Biochemist: The target is a HAD family hydrolase from Xanthomonas, possibly just one domain of it: MPDRVGIIGLMDYLAAQRMPRAVATSTQRPLALRKLEAADLLWRFDAVCTASDVVHPKPAPDIYLLAARTLAVDPAHCLVLEDSPTGVRAALAAGMTPIQIPDLLEPDATVRALGHRILPSLVDAQRLLEARLSG

The starting binder is a nanobody, numbered sequentially along its chain: EVQLQASGGGLVQAGGSLRLSCAASRSNVKYDYQGWYRQAPGKQRELVASIFDDGETLYPDSVKGRFAISRDNAENTVYLQMNSLKPEDTAVYYCNTWDDYGRLFWGQGTQVTVSS

Modelled complex:
């Protein structure tokens, strides 16, 4: 989990902005909680939605819709940070706005055709958010 | 929904012991995780102890061997036994839980002050 540069800084920024935060992971709940604790991330989220909580996995929108319901927010106002095309498709199907942060492989033309924003790092995602939320 | 009441803090001499309690307001909430965190002035909140659904526990090295987390499911209460207290253990202590719907709940903090 902690192999993503910039995650702690991003979470601290979002907390300072008082933005609701949730995890939507393909990992089963017992392992997901342990992984998040080990990465010092668990306490930073308002909701944790896991593969154990839904019937249809990504790219179905179910986990993201569950996250929005749990946070009591409108999916249309949700931003999703995803590394995988499958997760990007799930976010789009939920009516949310994905930003893809690729991990191992660059998106191919089919993925890029989905029209979502692709950034190289979580640090870049934080910079984008700072520009759009602040004056 | 779920309210957590942390208690048991106070002033104690170095080398002493305290037992913190965290009681849940609802008996029908299933706990997948329960944790104790602490925050000293000017410092970031840090993990002190975790207990998971199967009873597995996790401690940072700074408290391992001195602190013990335990759970009483019949009382919906989680405890933190703190032994061999040091002045650096002085902080506000918070408990938390994640219910089986994935929601995070925090207790009110309880102050622990360890005098030299």
């Amino acid at each position: 989990m902690p192999d993503r540069v910039g995650i702690i800084g991003l979470m601290d920024y979002l907390a300072a902005q008082r933005m609701p935060r949730a995890v939507a992971t393909s990992t089963q709940r017992p392992l997901a909680l342990r992984k998040l604790e080990a990465a010092d991330l668990l306490w930073r989220f308002d909701a944790v939605c896991t593969a154990s909580d839904v019937v249809h996995p990504k790219p179905a929108p179910d986990i993201y819709l569950l996250a929005a319901r749990t946070l009591a927010v409108d999916p249309a106002h949700c931003l999703v940070l995803e590394d995988s095309p499958t997760g990007v498709r799930a976010a789009l199907a939920a009516g949310m706005t994905p930003i893809q942060i690729p991990d191992l492989l660059e998106p191919d033309a089919t993925v890029r055709a989905l029209g979502h924003r692709i950034l190289p790092s979580l640090v870049d995602a934080q910079r984008l958010l700072e520009a759009r939320l602040s004056g | 929904e779920v309210q957590l009441q942390a208690s048991g803090g106070g002033l104690v001499q170095a080398g002493g012991s305290l037992r913190l309690s965290c009681a849940a307001s609802r008996s029908n909430v299933k706990y997948d995780y329960q944790g104790w965190y602490r925050q000293a002035p000017g410092k970031q909140r840090e993990l002190v102890a975790s207990i998971f659904d199967d009873g597995e526990t996790l401690y940072p090295d700074s408290v391992k061997g001195r602190f013990a987390i335990s759970r009483d499911n019949a009382e919906n209460t989680v405890y933190l036994q703190m032994n061999s207290l040091k002045p650096e253990d002085t902080a506000v202590y918070y408990c938390n839980t994640w219910d089986d719907y994935g929601r995070l709940f925090w207790g009110q903090g309880t102050q622990v002050t360890v005098s030299s």

Where does it sit?

Structural biologist: On a mostly helical patch of the target that includes Arg29, Leu33, Arg34, Glu37, Leu42 and Trp43, and continues through loop residues Phe45 and Asp46 into a strand at Ala47 and Val48. All the structures and binding effects here come from computer prediction, not laboratory measurement.

Biochemist: How does the first trial, F52K, compare with the starting sequence?

Structural biologist: It probably underperforms. In CDR2, Phe52 lies against the target's Leu33, Arg34 and Glu37. Lysine still touches Arg34 and forms a salt bridge with Glu37, but leaves Leu33, and the binder's Tyr37 loses its hydrogen bond to Glu37. The new charge pair apparently cannot replace a broad aromatic surface.

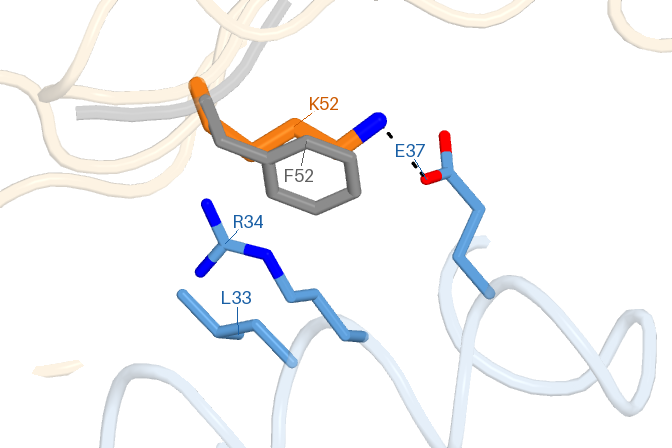
F52K near the target's Leu33, Arg34 and Glu37, with the old side chain gray, the new one orange and target residues blue. In every panel, a dashed line is a polar contact in that particular model; some don't hold up in repeat predictions, and the text doesn't count them.

Biochemist: What happens to binding with N96G?

Structural biologist: It likely drops sharply, and the binder has no reliable pose. Asn96 in CDR3 only grazes the target's Trp43, so its contacts don't explain the loss. Glycine may loosen the base of the loop.

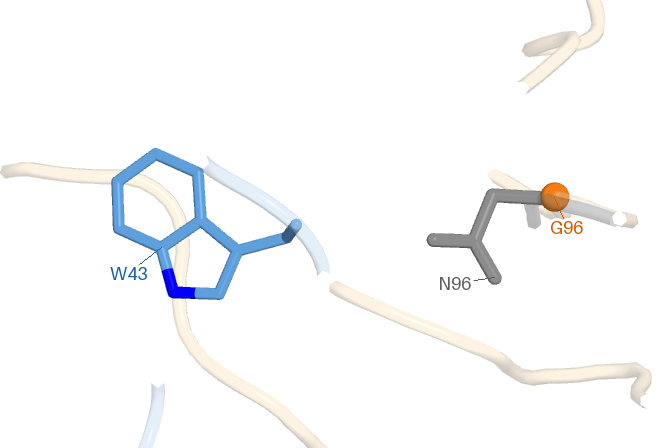
N96G beside the target's Trp43.

Biochemist: How does E56D+W98V+D99W+G102K alter the interaction?

Structural biologist: It is predicted to weaken, with the placement now uncertain. In the parent sequence, CDR2's Glu56 forms a salt bridge with the target's Arg34. In CDR3, Trp98 covers the target's Leu42 and Phe45 through Val48, while Asp99 and Gly102 make backbone hydrogen bonds to its Arg29 and Val48. Valine offers much less surface than tryptophan, but no single mutation can be blamed.

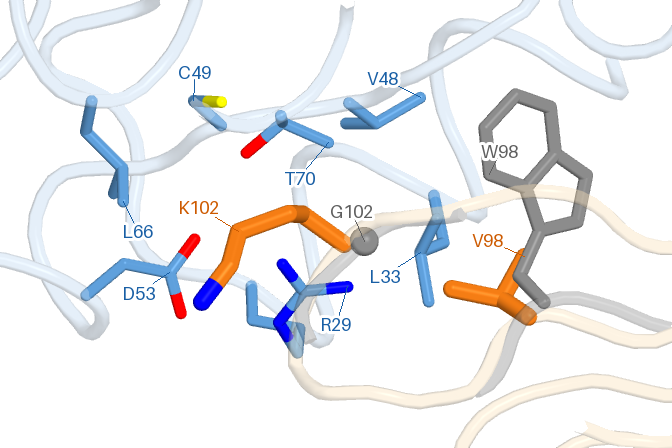
G102K and W98V, with target residues including Arg29, Leu33, Val48 and Asp53.

Biochemist: True or false: Y33T+N96S+Y101I+G102D would boost affinity.

Structural biologist: False; predicted affinity falls, and no dependable pose emerges. CDR1's Tyr33 hydrogen bonds to the target's Glu37 and rests against Leu42, a reach threonine probably lacks. Asn96 and Tyr101 only brush the target, while Gly102 pairs with its backbone. Their effects can't be separated.

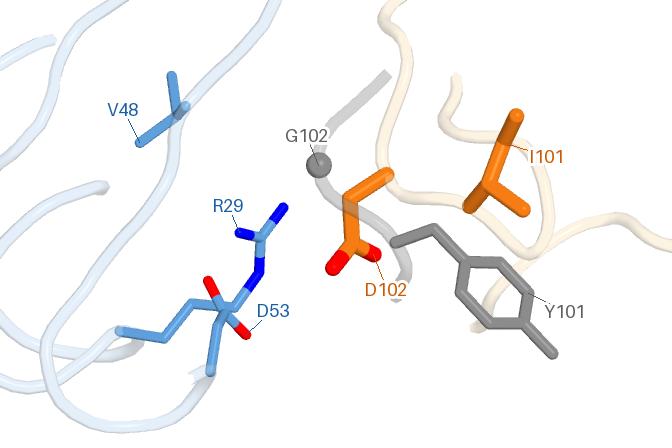
G102D and Y101I near the target's Arg29, Val48 and Asp53.

Biochemist: How does L104F measure up against the parent sequence?

Structural biologist: It probably does far worse. Leu104 in CDR3 lies against the target's Asp46, and their backbones hydrogen bond. With phenylalanine the model cannot settle on a pose, perhaps because the rigid ring is too bulky for that close approach.

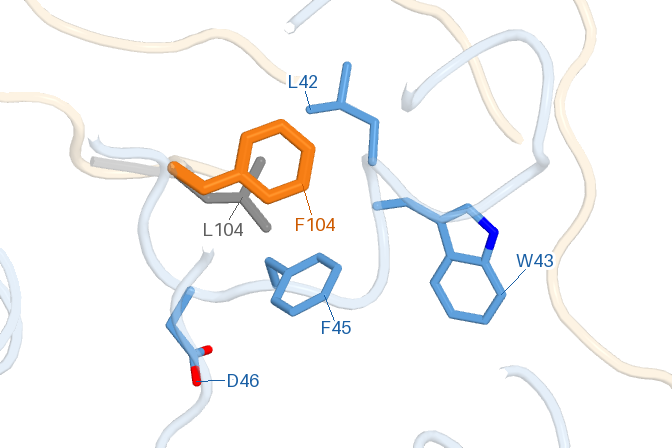
L104F with the target's Leu42, Trp43, Phe45 and Asp46.

Biochemist: What does G102I do to binding?

Structural biologist: It likely goes down a long way. The binder's Gly102 pairs backbone to backbone with the target's Val48, whereas the isoleucine variant has no trustworthy placement. A side chain that branches right beside the main chain may hinder that pairing.

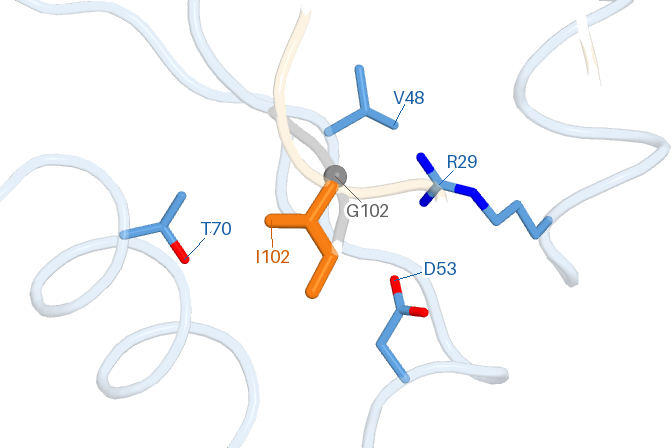
G102I near the target's Arg29, Val48, Asp53 and Thr70.

Biochemist: How does the interaction change with D54S+D100L+G102P+L104I?

Structural biologist: It is predicted to be greatly diminished, without a clear pose. Serine removes the charge that CDR2's Asp54 pairs with the target's Arg34, while CDR3's Asp100 only skims the target's Asp53. Both CDR3 residues that pair with the target's backbone change too, and proline cannot donate a backbone hydrogen bond. Any of these could contribute.

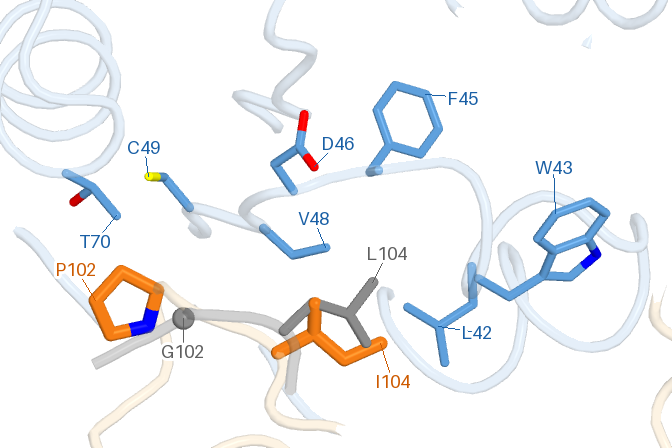
G102P and L104I, with target residues including Trp43, Phe45, Asp46 and Val48.

Biochemist: Would S50G+G102L raise affinity?

Structural biologist: No, predicted affinity falls steeply, and the pose is unresolved. Glycine removes the hydroxyl through which CDR2's Ser50 hydrogen bonds to the target's Glu37. Leucine adds bulk where Gly102 meets the target's Val48. Either or both could be responsible.

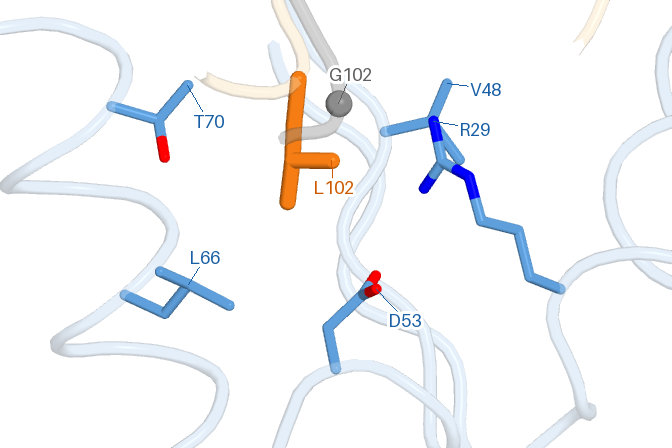
G102L near the target's Arg29, Val48, Asp53, Leu66 and Thr70.

Biochemist: How does L104N compare with the parent sequence?

Structural biologist: It probably outperforms it. Asparagine keeps leucine's packing and backbone bond with the target's Asp46, and adds a hydrogen bond to the backbone of Phe45. A compact amide seems well suited to these exposed backbone groups. The gain comes even though the binder's Tyr37 loses its bond to Glu37. This variant becomes the parent sequence.

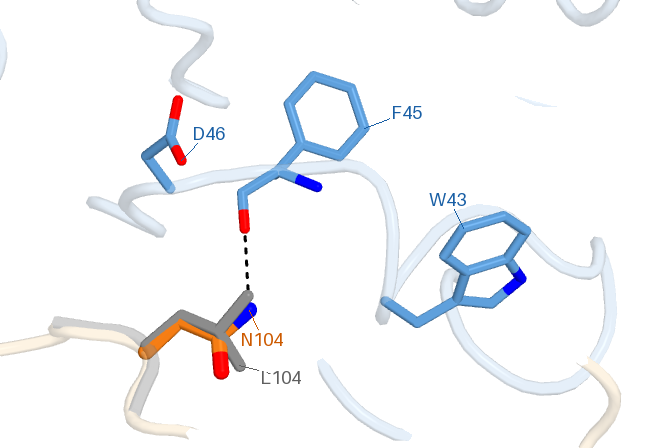
L104N beside the target's Trp43, Phe45 and Asp46.

Biochemist: What happens to binding in the D54F variant?

Structural biologist: It likely goes down. The binder's Asp54 forms a salt bridge with the target's Arg34, while phenylalanine finds no lasting contact. That suggests the negative charge is what counts here.

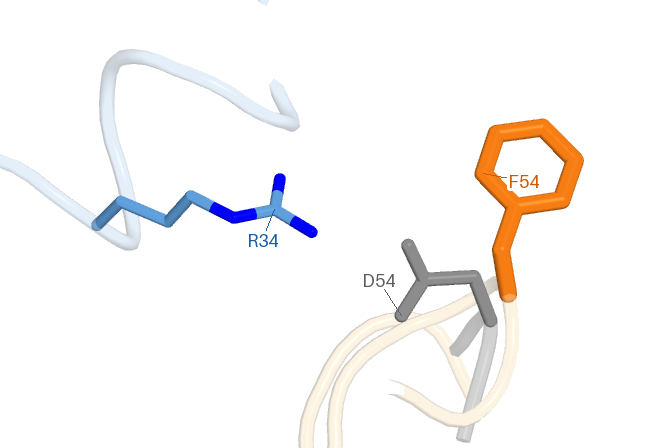
D54F near the target's Arg34.

Biochemist: How does G102F affect the interaction?

Structural biologist: It is predicted to diminish. Phenylalanine keeps glycine's backbone bond to the target's Val48 and adds packing against its Asp53 and Leu66, so the contacts don't explain the decline. A side chain can fit here, but glycine may let the loop adopt a more comfortable shape.

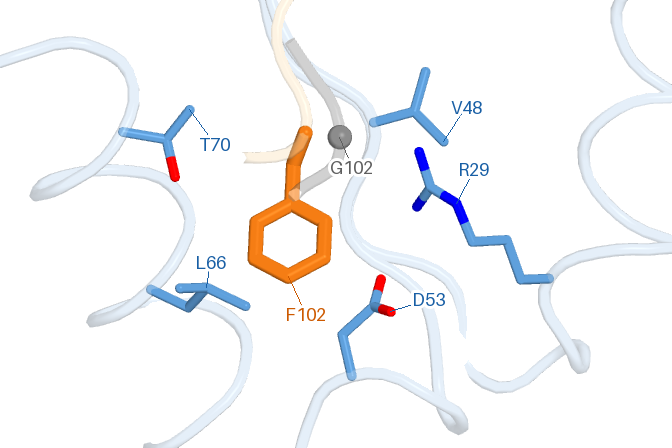
G102F with the target's Arg29, Val48, Asp53, Leu66 and Thr70.

Biochemist: True or false: L58I+Y101R would boost affinity.

Structural biologist: True, predicted affinity rises, and both mutations join the parent sequence. CDR2 position 58 only grazes the target's Glu37 with either side chain. In CDR3, Tyr101 brushes the target's Arg29 and Thr70, and arginine brushes just Thr70. Such faint contacts neither account for the gain nor show which mutation supplies it.

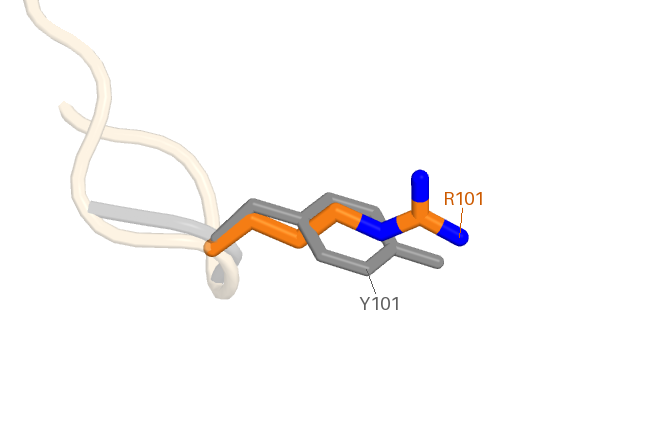
Y101R, with no target residue close enough to be drawn.

Biochemist: How does Y31L+Q34M+I58L+N104L fare against that parent sequence?

Structural biologist: It probably underperforms. CDR1 positions 31 and 34 make no steady contact before or after. Leu58 rests more fully on the target's Glu37, as does Ser50, the binder's Tyr37 regains its hydrogen bond there, and its Asp53 gains a salt bridge with Arg34. But Leu104 keeps only the backbone bond to the target's Asp46, losing the packing and the bond to Phae45. That loss fits the earlier benefit of asparagine, though the other mutations may contribute.

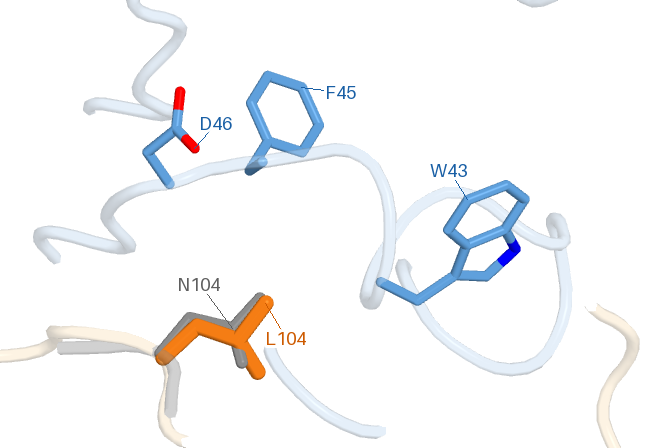
N104L beside the target's Trp43, Phe45 and Asp46.

Biochemist: What happens to binding with K30R+Y31L+D32V+F52Y?

Structural biologist: It likely goes up, and the whole set enters the parent sequence. In CDR1, positions 30 and 31 still have no steady contact. Val32 gives up aspartate's packing and salt bridge with the target's Arg29, and only skims Arg29 and Leu33. Tyr52 preserves the ring's contacts with the target's Leu33, Arg34 and Glu37 and adds a hydrogen bond to Glu37. That is a plausible source of the gain, but it is not tested alone.

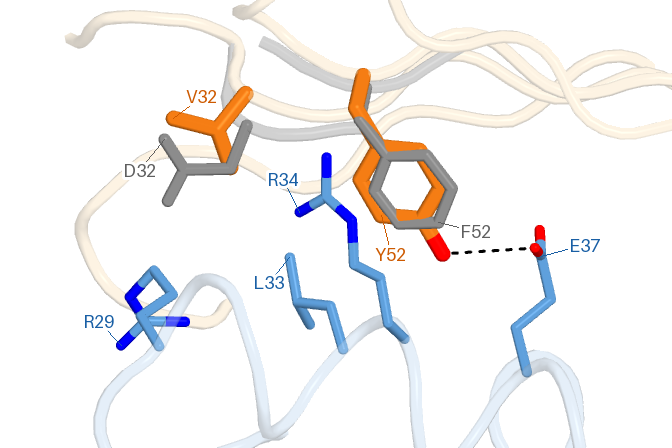
F52Y and D32V with the target's Arg29, Leu33, Arg34 and Glu37.

Biochemist: How does R101Y alter the interaction?

Structural biologist: It is predicted to leave it about the same, so the parent sequence keeps Arg101. Both side chains merely brush the target's Arg29 and Thr70 here. This hints that Ile58 mattered more in the earlier pair, although the surrounding sequence has since changed.

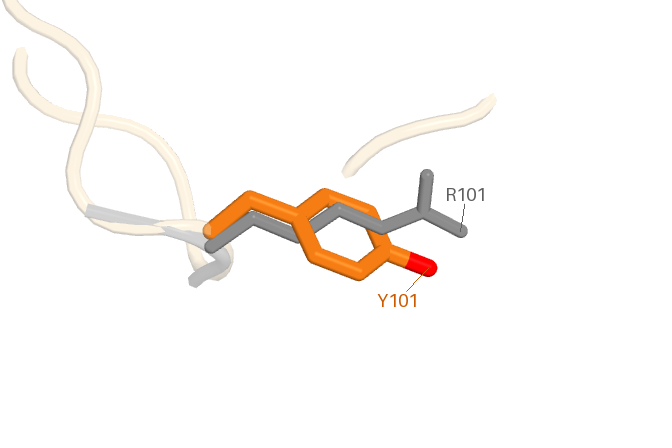
R101Y, with no target residue near enough to be shown.

Biochemist: Which design is best overall?

Structural biologist: The one carrying K30R+Y31L+D32V+F52Y+L58I+Y101R+L104N. It is predicted to bind far better than the start, with a confidently modelled interface. Its sequence is: EVQLQASGGGLVQAGGSLRLSCAASRSNVRLVYQGWYRQAPGKQRELVASIYDDGETIYPDSVKGRFAISRDNAENTVYLQMNSLKPEDTAVYYCNTWDDRGRNFWGQGTQVTVSS

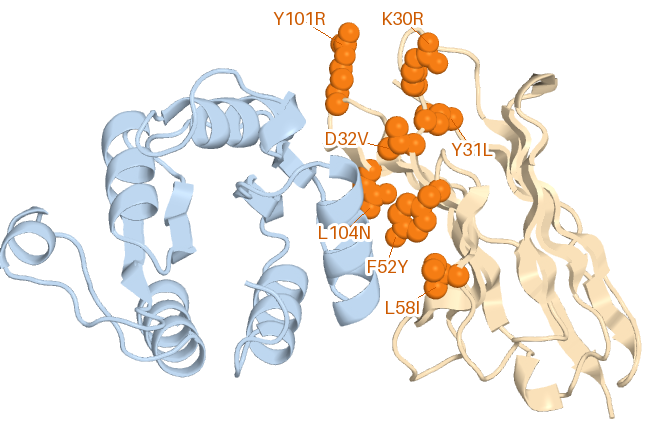
The final complex, with the target pale blue, the binder pale orange and side chains that differ from the start as orange spheres.

Biochemist: So what does this target want from a binder?

Structural biologist: The predictions favor hydroxyl groups around the target's Glu37, supplied by the binder's Tyr33, Ser50 and Tyr52, with an aromatic ring at 52 that also covers Leu33. They favor acidic side chains at 54 and 56 facing the target's Arg34, while the salt bridge from position 32 to Arg29 appears dispensable. Framework residues Tyr37, Gln44, Arg45 and Trp106 surround the target's Trp43, though no trial varies them.

In CDR3, the favored design keeps Trp98 spread across the target's Leu42 and Phae45 through Val48, glycine at 102 pairing with Val48, and asparagine at 104 bonding to the backbone of Phe45 and Asp46. Position 101 accepts tyrosine or arginine. The predictions argue against lysine at 52, phenylalanine at 54 or 104, glycine at 96, and bulky residues at 102, even when they add contacts.